Side-chain swaps in a nanobody designed against GDP-mannose pyrophosphatase

Target, GDP-mannose pyrophosphatase from Rhodospirillales: MPPSTRRADYRRYRELVTERPDWFVNGPDGIQILLEDADIRAAQRHIAKRNRAIGLPPASASVGVLSEDRYVVALRDAIRFPDGSLGTHNRVIYANPDGVAVLAVTAGRIVLIRIYRHPVRRWMLEIPRGTVEAGHSLEQTVHQEMAEEVGGAISRMVHMGRTTSDTSLCTGRVDLYFAEIDGVGKPQLSEGIGQILLVTPDEFMAMAERREIEDAYALAAFAQARIRGLV

Starting nanobody, numbered sequentially along the chain: QVKLQQSGGGLVQPGGSLRLSCAASESLSDKNVMGWYRQAPGNQRELVATILYNGYAIYADSVKGRFTISRDNAKNTVYLQMNNLEPGDTAVYYCNLIIFPSPDYVDNYWGQGTQVTVSS

Backbone model:
Amino acid sequence: MPPSTRRADYRRYRELVTERPDWFVNGPDGIQILLEDADIRAAQRHIAKRNRAIGLPPASASVGVLSEDRYVVALRDAIRFPDGSLGTHNRVIYANPDGVAVLAVTAGRIVLIRIYRHPVRRWMLEIPRGTVEAGHSLEQTVHQEMAEEVGGAISRMVHMGRTTSDTSLCTGRVDLYFAEIDGVGKPQLSEGIGQILLVTPDEFMAMAERREIEDAYALAAFAQARIRGLV
Amino acid sequence: QVKLQQSGGGLVQPGGSLRLSCAASESLSDKNVMGWYRQAPGNQRELVATILYNGYAIYADSVKGRFTISRDNAKNTVYLQMNNLEPGDTAVYYCNLIIFPSPDYVDNYWGQGTQVTVSS
Repeated sequence: MPPSTRRADYRRYRELVTERPDWFVNGPDGIQILLEDADIRAAQRHIAKRNRAIGLPPASASVGVLSEDRYVVALRDAIRFPDGSLGTHNRVIYANPDGVAVLAVTAGRIVLIRIYRHPVRRWMLEIPRGTVEAGHSLEQTVHQEMAEEVGGAISRMVHMGRTTSDTSLCTGRVDLYFAEIDGVGKPQLSEGIGQILLVTPDEFMAMAERREIEDAYALAAFAQARIRGLV
Repeated sequence: QVKLQQSGGGLVQPGGSLRLSCAASESLSDKNVMGWYRQAPGNQRELVATILYNGYAIYADSVKGRFTISRDNAKNTVYLQMNNLEPGDTAVYYCNLIIFPSPDYVDNYWGQGTQVTVSS
């Protein structure tokens, strides 16, 4: 039996299974999430035995909620692989898993922002992006990000498809957009934006070649826009 | 064919207040956004404030705390309350309406403009 904290973690997990059945849906194939107590215990015992055999702590096999706040839930599931073998697997589930990222263009030039990213503790060169909030459409969110981060009004918009970031752990996904806007405003320091840069598509490509653009969404959106003849 | 009719504006002393209104000529879907931009002579048009259909408001840093945008969806009207006006707020203020008829299409409408002058 886990300590009292681990029992509370498992109790919370069971509550989430009831509250959010959409997070625990099994398809006809692939990895199956095990939800019966006996199956969960079997998976935990299997992984605890494996951990002991390779010198890892058995506590890393416990199924339950690992951390939860209003932004994210980190949890560990008991699972069955397609070959029938048992295991556990962590997930990080975002309260708002959907986002947009916008390759915005004004007067033939791509809008880049230099933005401070707290999780990586440095200034990043990115395209504008943000979370889709409850009650907002994708289109309204694109407008919101253009207004908040760039200060421009959209005159044209093209949905360029959906992309995912880290499917090995996290549930986040982003819809890529191309947008034409009527101009740019001043950097919004309250949003963490220290600079707005306007670059031609050729300058963008040169910057990407020199590894000055690390933002995967900027690179993906540019590629999609180039394929579509938008830039 | 949506038309935007602006009202309000004028001359005011620093520290004064004005209220702008902008009415759309037609009933609008629930996906539209409305707002104000402004343009001073020799400058590019810049965002002042915009508001989503659900009342979510976005402000330029230069006006936060002084200006309030609101909307009345039944009247297809957006309002801008401008308090503690400064000479730097002097500009022509343009009402903006953006409609999203489909995921790949944007209709963008502009009002006629209203002069706001803040003179010391």

All structures and outcomes here are computed predictions, and binding has not been measured.

(1) N32S/D104Y/V106Q alters CDR1 and CDR3. Binder N32 grazes target Q140, binder D104 hydrogen-bonds to the backbone of target H159, and binder V106 rests on target I154, S155 and M157. Compared with the starting design, the mutant is predicted to bind far worse. It cannot be placed reliably, so its new contacts are unknown. A polar glutamine may suit the valine's partly hydrophobic site poorly, although any of the swaps could be responsible.

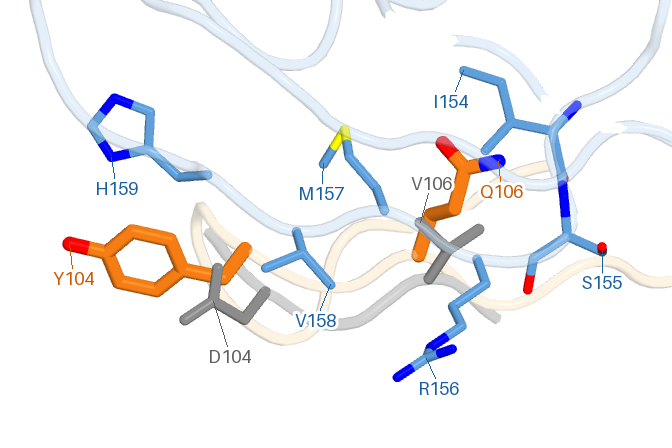
D104Y/V106Q overlaid on the earlier pose, with old side chains in gray, new ones in orange and target I154 to H159 in blue. These views use one predicted model apiece and draw its polar contacts as dashes; some don't hold up in repeat predictions, and the text doesn't count them.

(2) L52R/F100M/V106I replaces three hydrophobic binder residues: L52 lies against target H136 and Q140, F100 against target E139 and M157, and V106 against the target strand around S155. Versus the starting design, modelled binding is much weaker, and no dependable pose emerges. Both CDR3 swaps remain hydrophobic, so shape may matter there, or the long, charged arginine may account for the loss.

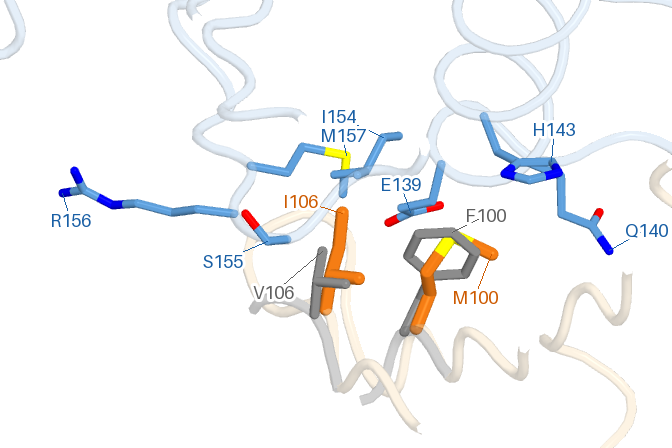
V106I/F100M overlaid on the earlier pose, near target E139, H143, I154 and M157.

(3) L52R/Y56R puts two arginines in CDR2. Binder L52 contacts target H136 and Q140, while binder Y56 leans on target H136 and Q144 and hydrogen-bonds to target E148. The mutant's predicted grip is far looser than that of the starting design, and its position is uncertain. Despite the acidic target E148 nearby, this surface may not accommodate two long cationic side chains, which could also repel each other.

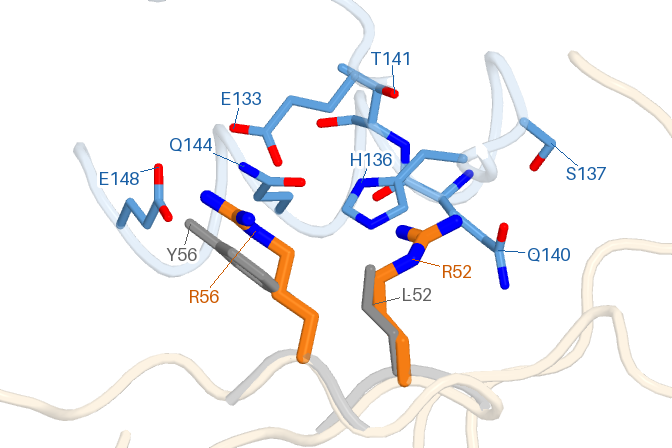
L52R/Y56R overlaid on the earlier pose, near target H136, Q140, Q144 and E148.

(4) D104Y/N108I changes two CDR3 residues that hydrogen-bond to the target backbone, D104 at target H159 and N108 at target I154. With these swaps introduced, the computed verdict is severely impaired binding relative to the start. The mutant has no well-defined pose. Isoleucine has no polar side-chain group and tyrosine is much bulkier than aspartate, so the loop plausibly loses its attachment to the target strand.

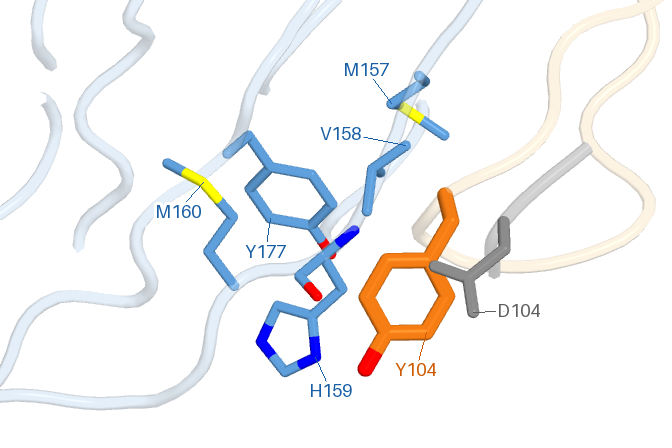
D104Y overlaid on the earlier pose, near target M157, H159 and Y177.

(5) Y56I/I98Q removes the binder tyrosine that meets target H136, Q144 and E148, along with an isoleucine that brushes target H143 and I154. Assessed against the starting design, binding is predicted to be far poorer. No new contacts can be assigned with confidence. A branched isoleucine may fail to reproduce the broad face of the ring, though the added polarity at binder position 98 could also contribute.

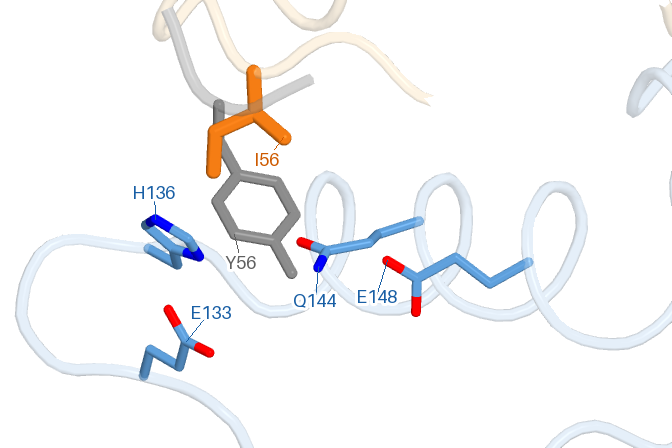
Y56I with target E133, H136, Q144 and E148.

(6) N54I/I58M alters CDR2, where N54 hydrogen-bonds to target H136 and I58 sits on the target helix at Q144, A147 and E148. Versus the starting design, the mutant is expected to bind much less well, and its placement is unresolved. Flexible methionine may fit the helix less snugly, or a bulky hydrophobic residue may be unfavorable at binder position 54.

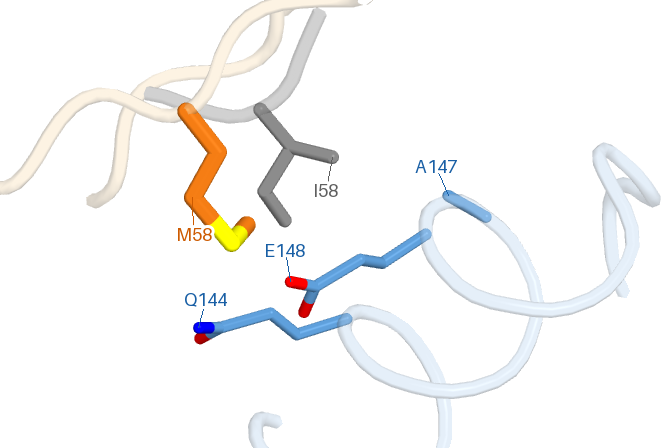
I58M with target Q144, A147 and E148.

(7) N54G/Y105E removes the binder asparagine bonded to target H136 and replaces a CDR3 tyrosine that has no persistent target contact. The modelled grip is tighter than that of the starting design, and both swaps are carried forward in the best design so far. Binder G54 makes no lasting contact, binder E105 only grazes target M157, and binder Y56 loses its hydrogen bond to target E148. These contacts do not explain the gain. Glycine might ease the CDR2 turn, or glutamate might suit an exposed position better than tyrosine.

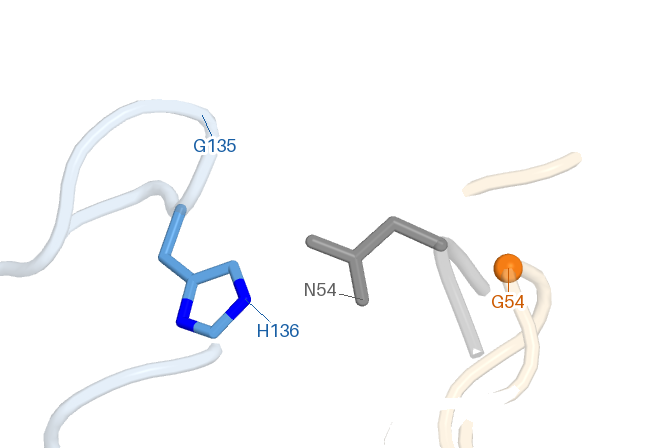
N54G with target G135 and H136.

(8) I58K/F100K/E105M places lysines at two packing sites: binder I58 covers target Q144, A147 and E148, and binder F100 covers target E139 and M157. Binder E105 lightly touches that same methionine. If these swaps are made in the best design so far, the prediction is a large loss of binding, with no reliable pose. Each lysine has a target glutamate nearby, but any attraction probably fails to repay the lost hydrophobic packing and the cost of partly burying a charge.

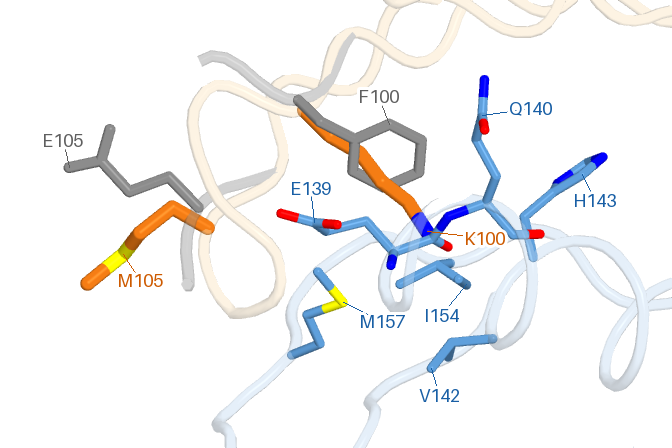
F100K/E105M overlaid on the earlier pose, near target E139, H143, I154 and M157.

(9) Y56N/F100L/P103T replaces binder Y56, which lies on target H136 and Q144, and binder F100 and P103, which meet target E139 and M157 closely and marginally, respectively. Set against the best design so far, its computed binding is far worse. The complex is too uncertain to reveal new contacts. Losing two aromatic rings may shrink the packing surface, and losing proline may loosen CDR3, but these effects cannot be separated.

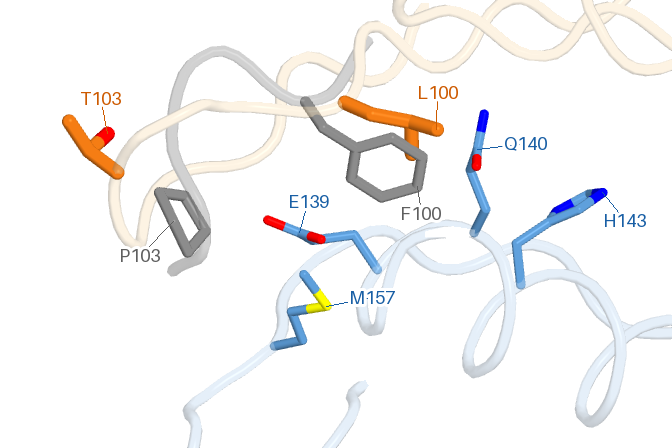
F100L/P103T overlaid on the earlier pose, near target E139, Q140, H143 and M157.

(10) Y56S/N108D trims the binder tyrosine beside target H136 and Q144. It also puts a charge in place of binder N108, which bonds to the backbone of target I154 and rests on target S155. Versus the best design so far, predicted binding is much weaker, and no clear pose is found. Serine has little of tyrosine's reach, while aspartate lacks the amide donor that asparagine may offer the backbone. Either could explain the result.

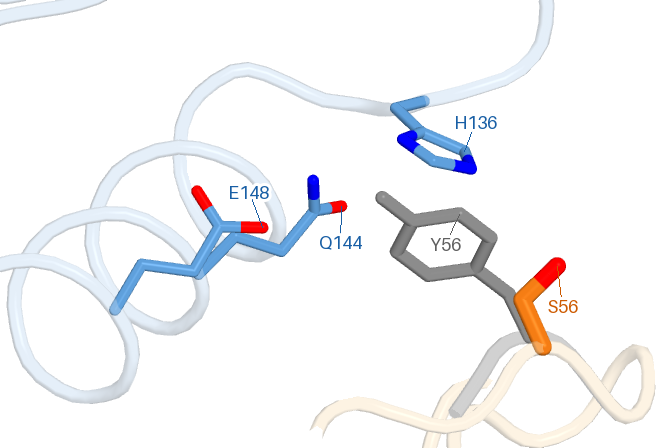
Y56S overlaid on the earlier pose, near target H136, Q144 and E148.

(11) S102K/P103E/D104L rewrites a stretch of CDR3 with only glancing contacts: S102 with target E139, P103 with target E139 and M157, and D104 with target M157 and H159. The expected grip is far looser than that of the best design so far, and the mutant cannot be positioned with confidence. Such light contacts hardly explain so large a loss. An altered loop shape might displace the neighboring binder residues F100 and V106.

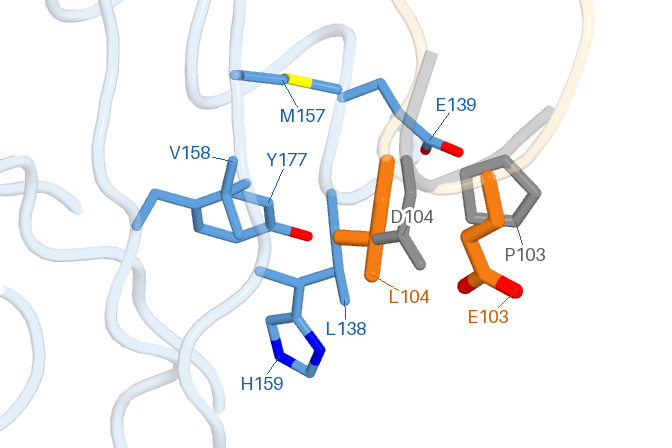
D104L/P103E overlaid on the earlier pose, near target E139, M157, H159 and Y177.

(12) Y56Q/I98W takes the binder ring away from target H136 and Q144 and enlarges binder I98, which skims target H143, A153 and I154. With this pair introduced, the modelled verdict is strong impairment relative to the best design so far. No trustworthy pose results. Tryptophan may crowd the interface, although every mutant lacking binder Y56 has fared badly, which suggests that the tyrosine matters.

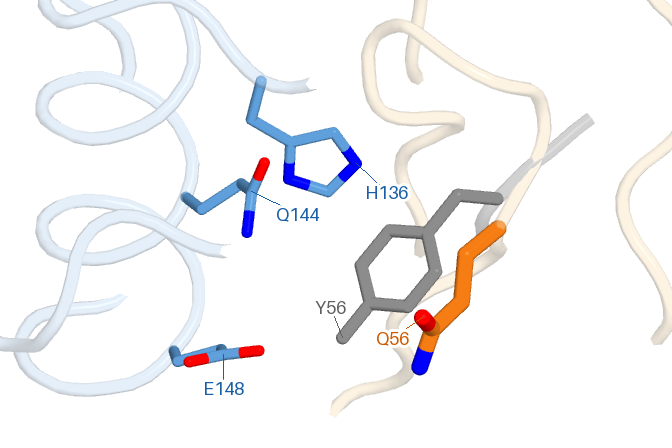
Y56Q overlaid on the earlier pose, near target H136, Q144 and E148.

(13) Y56I/I98A/P103R again replaces binder Y56, at target H136 and Q144, and binder I98, near target H143, A153 and I154. Binder P103 brushes target E139 and M157. Compared with the best design so far, the mutant is predicted to bind far worse. Binder R103 lies against target L138 and makes a backbone hydrogen bond to target Y177, binder Q44 bonds to the backbone of target V184, and binder F100 reaches target H143. However, binder I56 only grazes target H136, and binder A98 has no stable contact. Binder Y37 also loses its bond to the backbone of target G152, and binder T50 and L52 no longer pack against target H143 and H136, respectively. Poorer seating of CDR2 probably outweighs the new contacts.

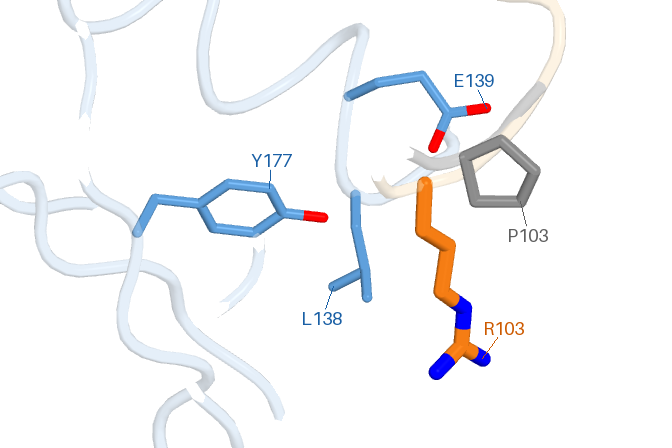
P103R with target L138, E139 and Y177.

(14) D30S/L52E/P103R changes all three CDRs. Binder D30 skims target Q140, binder L52 rests on target H136, and binder P103 lightly meets target E139 and M157. Versus the best design so far, the mutant is predicted to bind better, and all three swaps are kept. Binder E52 hydrogen-bonds to target Q140 and Q144 and lies against target Q140 and H143. Binder R103 again makes a backbone hydrogen bond to target Y177, binder F100 gains packing with target I154, and binder S30 has no consistent contact. Binder Y56 gives up its packing with target H136, and binder D61 its bonds to the backbone of target L189 and S190. A carboxylate accepting bonds from two glutamine amides is a plausible source of the gain, though no swap is tested alone.

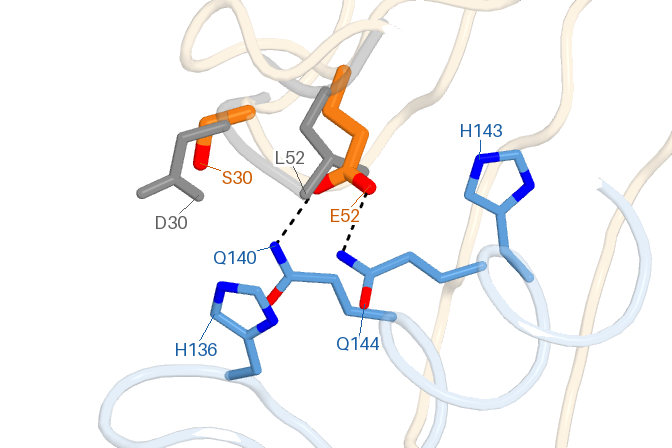
L52E/D30S with target H136, Q140, H143 and Q144.

The best design overall carries D30S/L52E/N54G/P103R/Y105E and is predicted to bind far better than the start, with a confidently modelled interface.

Final nanobody: QVKLQQSGGGLVQPGGSLRLSCAASESLSSKNVMGWYRQAPGNQRELVATIEYGGYAIYADSVKGRFTISRDNAKNTVYLQMNNLEPGDTAVYYCNLIIFPSRDEVDNYWGQGTQVTVSS

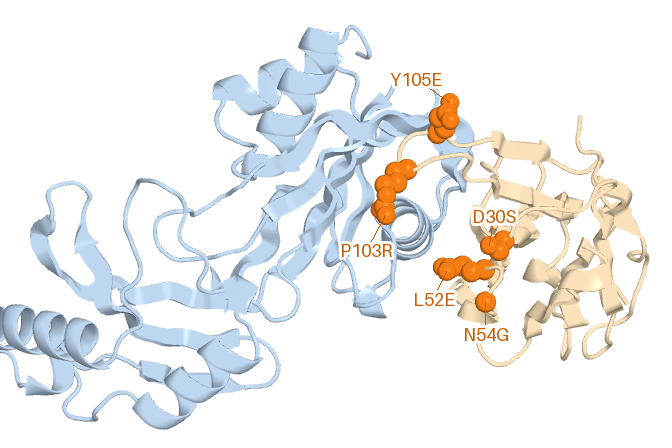
The final complex, with the target in pale blue, the binder in pale orange and the side chains that differ from the start as orange spheres.

The predictions favor a binder that covers both the target helix from E139 to E148 and the target strand from A153 to M157. Along the helix, they favor a hydrogen-bond acceptor such as binder E52 facing target Q140 and Q144, an aromatic ring at binder position 56 and a branched hydrophobic residue at 58. The compact binder residues V33 and T50 meet target H143, and binder K31 forms a salt bridge with target E139. The ring of binder F100 spans helix and strand. On the strand, the preferred binder residues are the aliphatic I98 and V106 and the amide N108, which bonds to the backbone of target I154. Nearby, binder R103 bonds to target Y177 through its backbone, so a need for arginine itself is not established.

The framework also carries the modelled interface. Binder Y37, L47 and W110 provide hydrophobic surface and hydrogen bonds around target G151 to A153 and D182. Binder R45 pairs its backbone with that of target V184, binder E46 forms a salt bridge with target K186, and binder D61 contacts target Q188.

The predictions disfavor mutants that replace binder Y56, I58, I98, F100, V106 or N108, put arginine at 52, or put a bulky hydrophobic residue at 104. Binder positions 30, 54, 103 and 105 accept at least some changes. Because every swap comes with others, these preferences apply most securely to the combinations tried.